# Mutational analysis of a nanobody against a plasmid stabilization protein

The target was a plasmid stabilization protein from Cytophagales.

Target sequence: MKIQSHGSFERDLKKLPDAVLDEIEKIYVAIEEAQSLNDLTYSVRKMEGNKKLKAFRLRLGENSDYRIGFYLEGDTVVLSRILNRKDIYKKFPPKK

Starting nanobody, numbered sequentially along the chain: EVQLVESGGGLVQAGGSLRLSCVASGITSGRGKMAWYRQPPGNERDWVATIFVEFVFYADSVKGRFTVSRDNAKNTLYLQMNSLEPEDTATYYCWDNRNKIWGQGTLVTVSS

Co-folded model of the target and the binder:
């Protein structure tokens, strides 16, 4: 799948420990090699909300407290946020 | 053996430009976190810039003058340095976060 990212994702990256960045690198590779979300071995769940927006969260490794919030637009994954579990539910997807 | 080798340093007049290279051997650098640091004579090693995947972050002192890029096919990290100033005089090091290794450094001297 193709990957794009929001500026908010870049800002979130600046605050992360190196060990978390190493996991994010692995996830980039996994997404690029995958043909669909079902090809991923990570836990991925659809977020409730807007009927037109396909918003999801991905858990970084088996016991990680970090989540990636993203949208799926065709075959393109649009990375929006990378936050801990508590913050991802508060901040992603953004409320109007 | 995992190694980082910097090159492209030299003597340049103020206002000039240099392009540094850091070639990784014995590893696939991939999209992982790598960085440029510099050590001015008689001073500590200072952070210059970081690349992670496609994202690049700069120290305020070099923002707008320096550009980092990466060629994954060549396992090479680049630092394009423009509008060089005497204060940019330092030994420049590349850092690979995954393997926790430094390169040997390349000396940049900027004369007025």
């Amino acid at each position: 799948m193709k990957i794009q990212s929001h500026g908010s994702f870049e800002r979130d990256l600046k605050k992360l420990p190196d060990a978390v960045l190493d996991e994010i690198e692995k996830i980039y590779v996994a997404i690029e090699e995958a043909q669909s979300l079902n090809d991923l071995t990570y836990s991925v769940r659809k977020m409730e909300g807007n009927k037109k927006l396909k918003a999801f969260r991905l858990r970084l490794g088996e016991n990680s407290d970090y989540r990636i919030g993203f949208y799926l637009e065709g075959d393109t994954v649009v990375l929006s946020r990378i936050l801990n579990r508590k913050d991802i539910y508060k901040k992603f997807p953004p409320k109007k | 053996e995992v190694q980082l080798v910097e090159s492209g340093g030299g003597l340049v007049q103020a206002g000039g430009s240099l392009r540094l290279s850091c070639v990784a051997s014995g590893i696939t650098s991939g999209r992982g976190k790598m960085a440029w640091y510099r050590q001015p004579p008689g001073n500590e090693r200072d952070w210059v810039a970081t690349i992670f995947v496609e994202f690049v972050f700069y120290a305020d002192s070099v923002k707008g003058r320096f550009t980092v890029s990466r060629d994954n096919a060549k396992n090479t990290l680049y630092l394009q340095m423009n509008s060089l100033e005497p204060e940019d005089t330092a030994t420049y090091y590349c850092w690979d976060n995954r393997n926790k290794i430094w390169g040997q450094g390349t000396l940049v001297t900027v004369s007025s």

All structures, and all gains, losses and neutral effects described here, were computed rather than measured.

## 1. Positions 31 and 97

Mutating arginine 31 to asparagine in CDR1 and asparagine 97 to histidine in CDR3 presumably made the nanobody a poorer binder than the starting design, which remained the incumbent. Arg31 had formed a salt bridge with target Glu32 and a backbone hydrogen bond with target Glu25, while Asn97 lay against target Asp18. The variant could not be placed reliably, and neither mutation could be blamed individually.

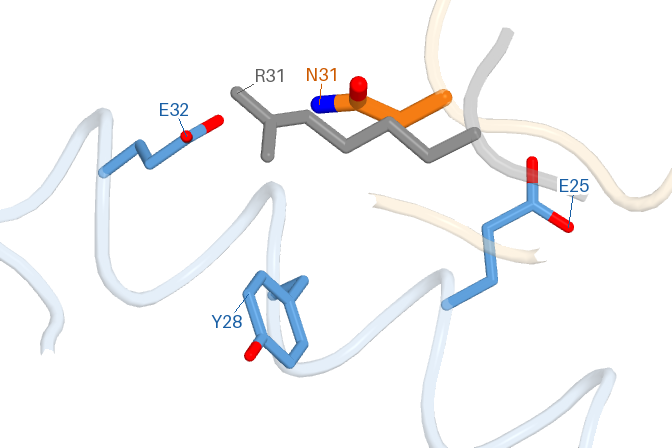
Arginine 31 to asparagine, with the old side chain in gray, the new one in orange, and target Glu25, Tyr28 and Glu32 in blue. Dashes in these pictures mark polar contacts in a single prediction; the discussion ignores those that don't recur across predictions.

## 2. Position 52

Changing phenylalanine 52 to isoleucine in CDR2 was expected to lower affinity. The ring had covered Leu13, Leu21, Ile24 and Glu25, a largely hydrophobic patch on the target's helices. No dependable binding mode emerged, perhaps because the smaller side chain filled this patch poorly in the starting design.

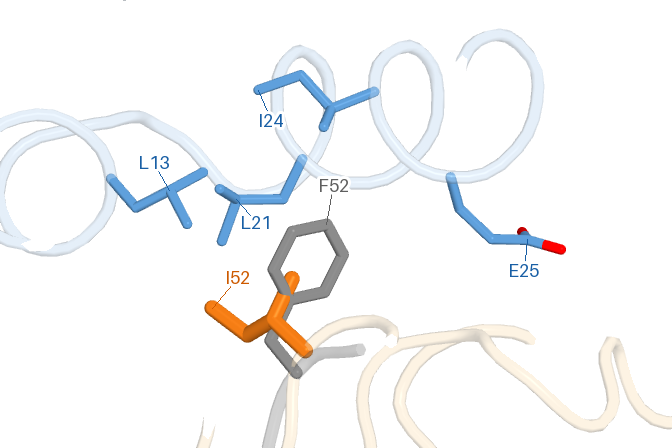
Phenylalanine 52 to isoleucine, beside target Leu13, Leu21, Ile24 and Glu25.

## 3. Position 55

With phenylalanine 55 mutated to tryptophan in CDR2, predicted binding was greatly improved. Trp55 retained the contacts with target Ser5, Phe9, Glu10 and Leu13, extended to Tyr28 and Leu79, and formed a hydrogen bond with Ser5. The larger indole probably filled the space between helix and strand more completely, while supplying a donor that phenylalanine lacks. Elsewhere, binder Phe57 reached target Leu13 and binder Asn97 no longer rested on target Asp18. This variant became the incumbent.

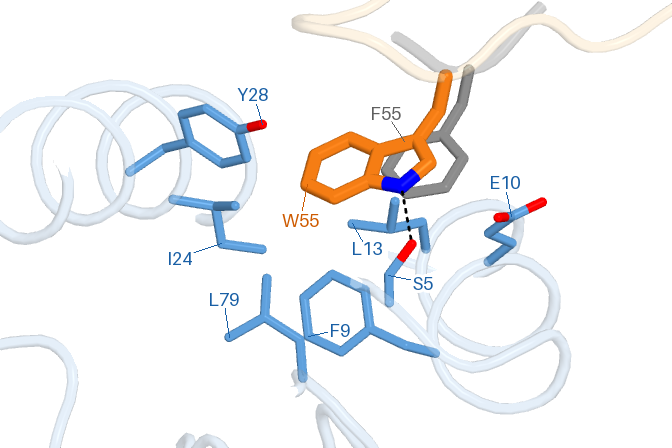
Phenylalanine 55 to tryptophan, among target Ser5, Phe9, Glu10, Leu13, Ile24, Tyr28 and Leu79.

## 4. Position 54

Mutating glutamate 54 to valine in CDR2 presumably made the binder superior to the incumbent. Glutamate had only grazed target Tyr28, whereas valine settled against it, suggesting that a compact nonpolar group suited the aromatic ring better than a carboxylate. The mutation was carried forward.

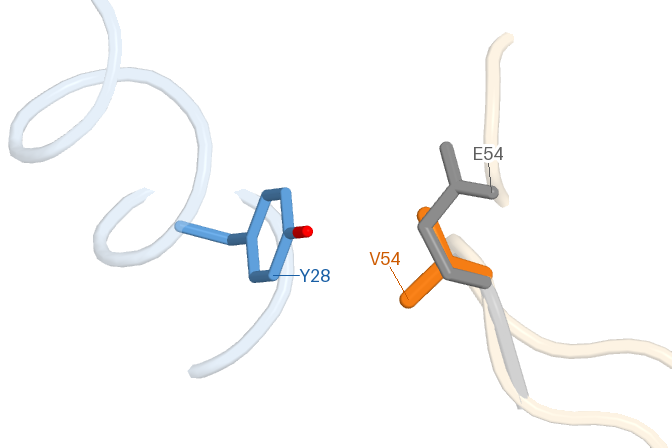
Glutamate 54 to valine, beside target Tyr28.

## 5. Position 52

Changing phenylalanine 52 to glycine was expected to lower affinity sharply. The modelled complex was unreliable, but removing the side chain would plausibly uncover target Leu13, Leu21 and Ile24 and make CDR2 more flexible.

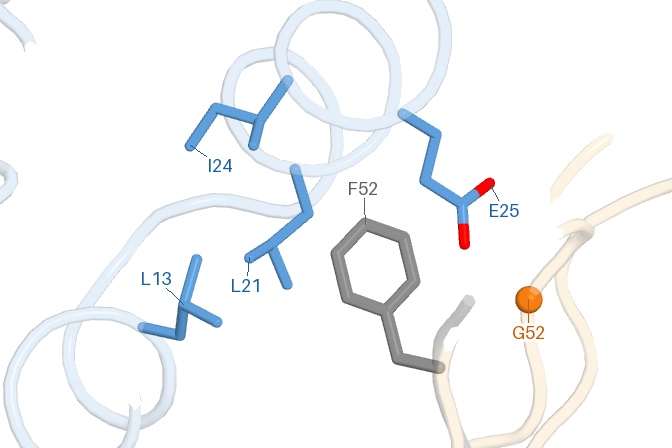
Phenylalanine 52 to glycine, with target Leu13, Leu21, Ile24 and Glu25.

## 6. Position 55

With tryptophan 55 mutated to isoleucine, computed binding was severely impaired. The variant had no well-defined placement. Isoleucine can neither donate a side-chain hydrogen bond to target Ser5 nor match the indole's breadth, so hydrophobicity alone appeared insufficient here.

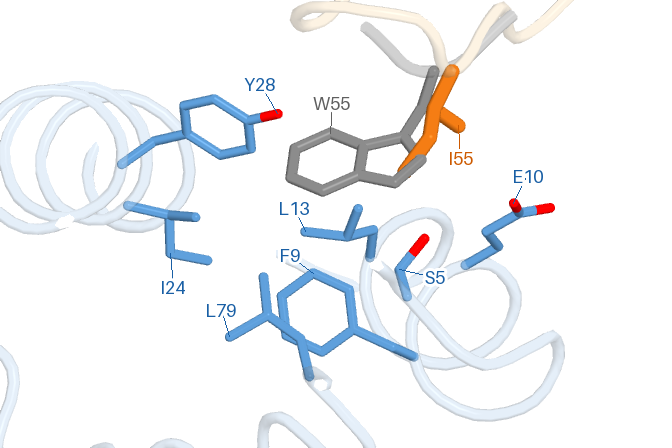
Tryptophan 55 to isoleucine, among target Ser5, Phe9, Glu10, Leu13, Ile24, Tyr28 and Leu79.

## 7. Position 57

Mutating phenylalanine 57 to leucine in CDR2 presumably left the binder far inferior to the incumbent. Leucine kept the ring's contacts with target Leu13 and Lys14 but missed Glu10, and binder Phe52 lost touch with target Glu25. A salt bridge gained between binder Lys33 and target Asp18 apparently could not compensate. The flat ring may have matched this helical face better than a branched chain.

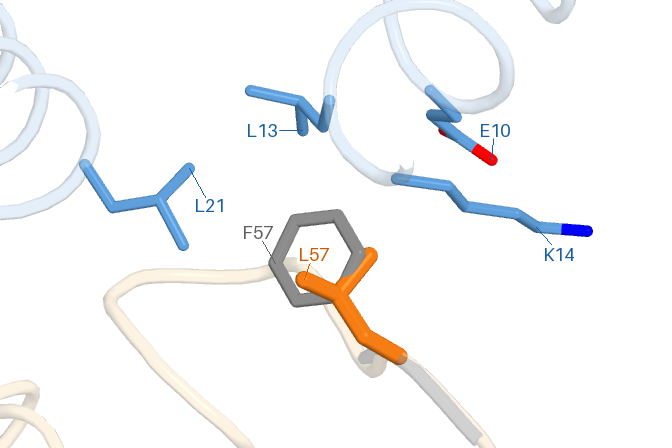
Phenylalanine 57 to leucine, with the old binder laid onto the new pose near target Glu10, Leu13, Lys14 and Leu21.

## 8. Position 57

Changing phenylalanine 57 to isoleucine was expected to reduce affinity. Isoleucine lost target Glu10 and Leu13 and merely brushed Lys14, while binder Arg31 parted from target Tyr28. This again suggested a need for the ring, although the contacts did not explain why isoleucine cost less than leucine.

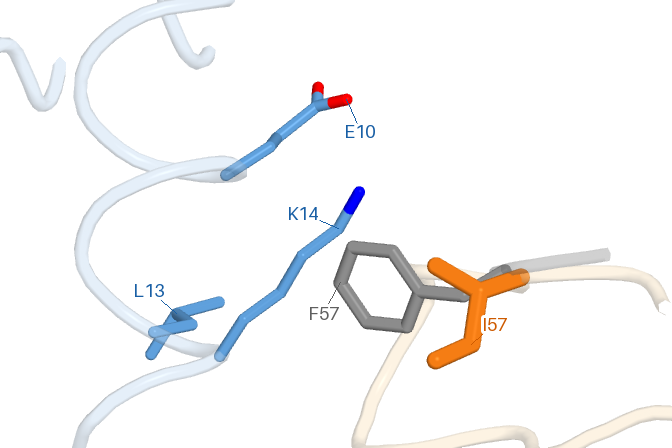
Phenylalanine 57 to isoleucine, beside target Glu10, Leu13 and Lys14.

## 9. Positions 32 and 53

On mutating glycine 32 to proline in CDR1 and valine 53 to isoleucine in CDR2, predicted binding was impaired. Ile53 added target Ile24 to the valine's contacts with Glu25 and Tyr28, and binder Lys33 paired with target Asp18. However, proline, which has no amide hydrogen, gave up the glycine's backbone hydrogen bond to target Glu25, and binder Arg31 stopped resting against that residue. These losses may have outweighed the gains, but the step did not separate the mutations.

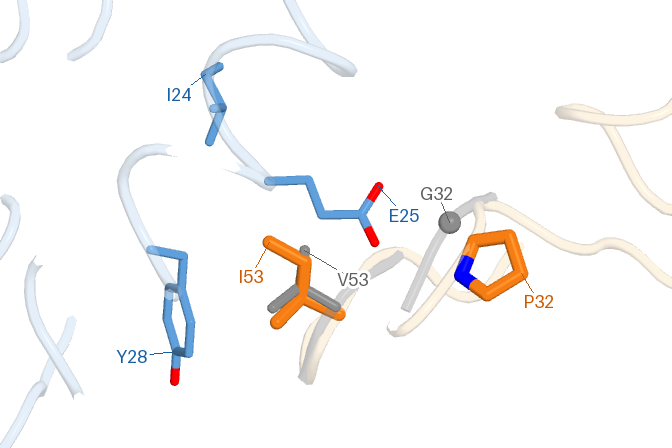
Valine 53 to isoleucine and glycine 32 to proline, with target Ile24, Glu25 and Tyr28.

## 10. Positions 57 and 97

Mutating phenylalanine 57 to valine and asparagine 97 to glycine presumably gave a much weaker binder than the incumbent. Val57 reached only Lys14 on the target, and Gly97 lost the hydrogen bond that asparagine by then made with target Asp18, although binder Lys33 gained a salt bridge there. Either mutation could have contributed.

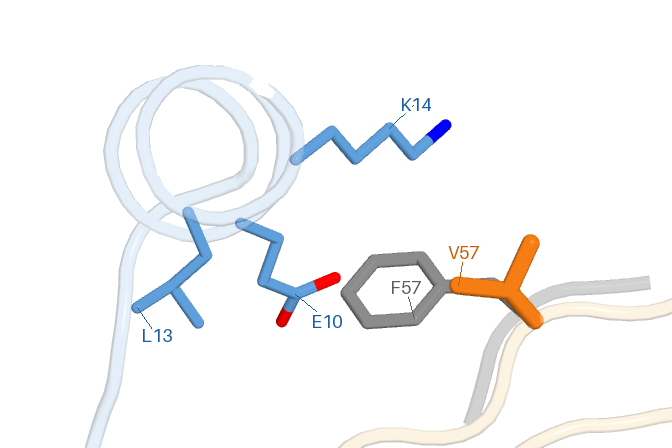
Phenylalanine 57 to valine, beside target Glu10, Leu13 and Lys14.

## 11. Position 100

Changing lysine 100 to threonine in CDR3 was expected to leave affinity essentially intact. Threonine made no lasting contact in place of the lysine's salt bridge to target Asp18, but binder Lys33 took over that pairing, possibly offsetting the loss. The incumbent was retained.

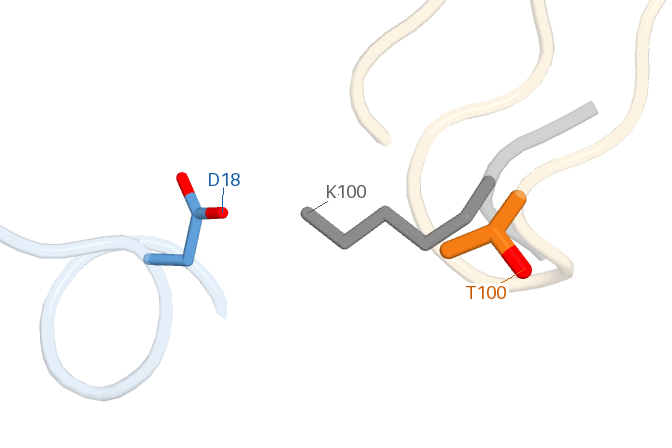
Lysine 100 to threonine, near target Asp18.

## 12. Position 97

With asparagine 97 mutated to tyrosine, modelled binding was weakened. Tyrosine found no stable partner, and target Asp18 lost both its hydrogen bond from this position and its salt bridge with binder Lys100, while gaining one with binder Lys33. The bulky ring probably disturbed a polar arrangement that asparagine fitted.

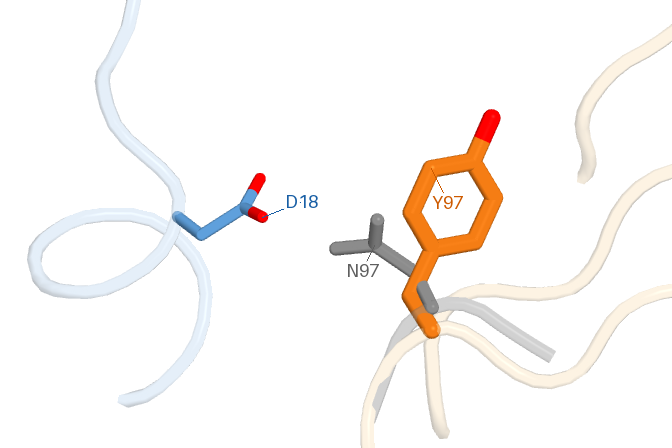
Asparagine 97 to tyrosine, near target Asp18.

## 13. Position 57

Mutating phenylalanine 57 to lysine presumably made the binder far worse than the incumbent. Its position on the target was uncertain. Although target Glu10 offered an opposite charge, lysine would have removed the aromatic cover from target Leu13 and brought a like charge near target Lys14.

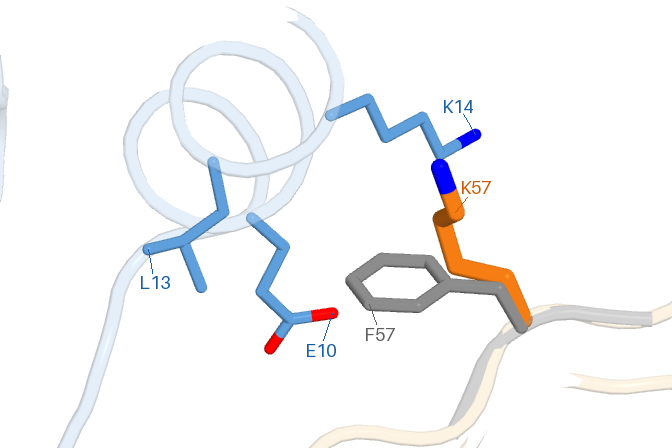
Phenylalanine 57 to lysine, with the variant laid onto the earlier design's pose near target Glu10, Leu13 and Lys14.

## 14. Positions 32 and 52

Changing glycine 32 to proline together with phenylalanine 52 to isoleucine was expected to raise affinity. The nanobody shifted on the target. Pro32 lay against target Asp18 and Leu21, replacing the glycine's bond to Glu25, while Ile52 kept target Leu13 and Leu21 and exchanged Ile24 and Glu25 for Lys14. Binder Lys33 met target Leu21, and binder Arg98 contacted target Asp18 and formed a salt bridge with Asp22. Binder Arg31 released target Glu25 and Tyr28.

Each mutation had appeared in an unfavorable step, so the pair may have cooperated to support the new orientation. However, Ile52 had been tried alone only before Trp55 and Val54 were present, leaving its separate contribution unresolved. The double mutant became the incumbent.

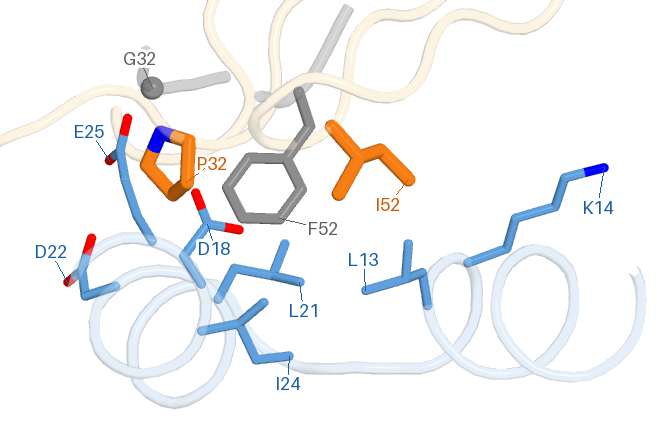
Phenylalanine 52 to isoleucine and glycine 32 to proline, among target Leu13, Lys14, Asp18, Leu21, Asp22, Ile24 and Glu25.

## 15. Position 53

With valine 53 mutated to isoleucine, predicted binding was roughly preserved. The longer side chain kept target Glu25 and reached target Ile24, but binder Trp55 lost its own contact with Ile24, suggesting an even exchange. Valine was retained.

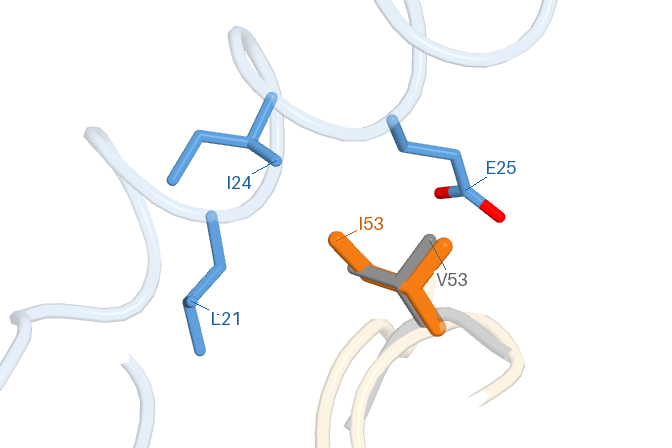
Valine 53 to isoleucine, beside target Leu21, Ile24 and Glu25.

## 16. Position 32

Mutating proline 32 to threonine presumably made the binder inferior to the incumbent. Threonine kept target Leu21, left Asp18 and formed hydrogen bonds with Asp22 and Glu25, while binder Ile52 lost target Lys14. Such bonds compete with water and may not have repaid the loss of proline's rigidity and fit in the shifted orientation.

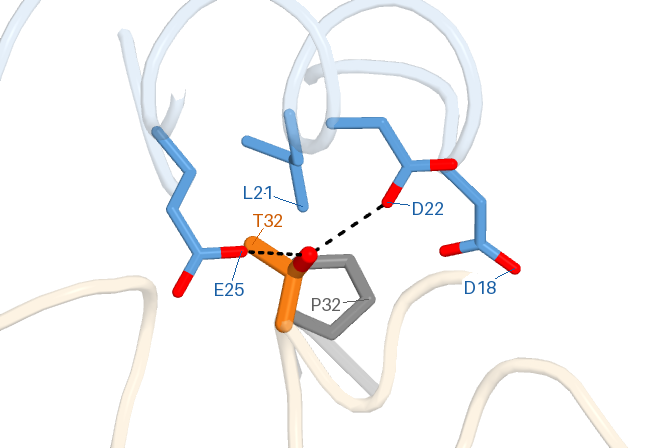
Proline 32 to threonine, with target Asp18, Leu21, Asp22 and Glu25.

## Final design and interface preferences

The best design arose in step 14 and was predicted to bind far better than the start, with a confidently modelled interface. It combined glycine 32 to proline, phenylalanine 52 to isoleucine, glutamate 54 to valine and phenylalanine 55 to tryptophan.

Final sequence: EVQLVESGGGLVQAGGSLRLSCVASGITSGRPKMAWYRQPPGNERDWVATIIVVWVFYADSVKGRFTVSRDNAKNTLYLQMNSLEPEDTATYYCWDNRNKIWGQGTLVTVSS

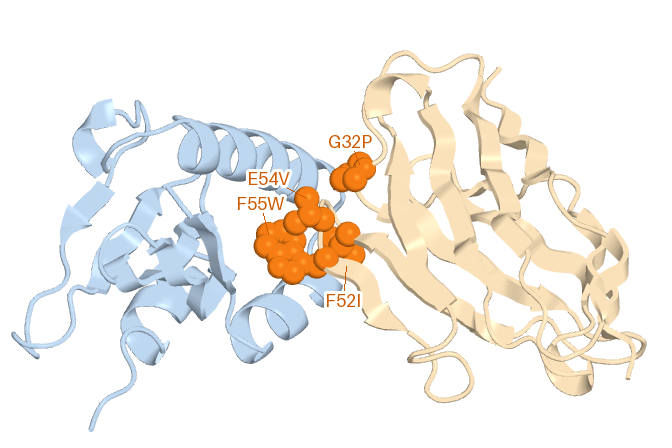
The final complex, with the target in pale blue, the binder in pale orange and side chains differing from the start as orange spheres.

The predictions favored an interface carried chiefly by CDR2. They preferred tryptophan at position 55, spanning the target's hydrophobic surface and bonding to its Ser5, phenylalanine at 57 along target Glu10 and Lys14, and a small nonpolar residue at 54 against target Tyr28. Proline at 32 and isoleucine at 52 were favored as a pair around target Leu21, after which position 53 accepted either valine or isoleucine. In CDR3, Asn97 and Arg98 supplied polar partners for target Asp18 and Asp22, whereas Lys100 appeared dispensable when tested.

The predictions disfavored aliphatic replacements at 55 or 57, lysine at 57, glycine at 52, a bulky ring at 97, and trading Pro32 for threonine's extra hydrogen bonds.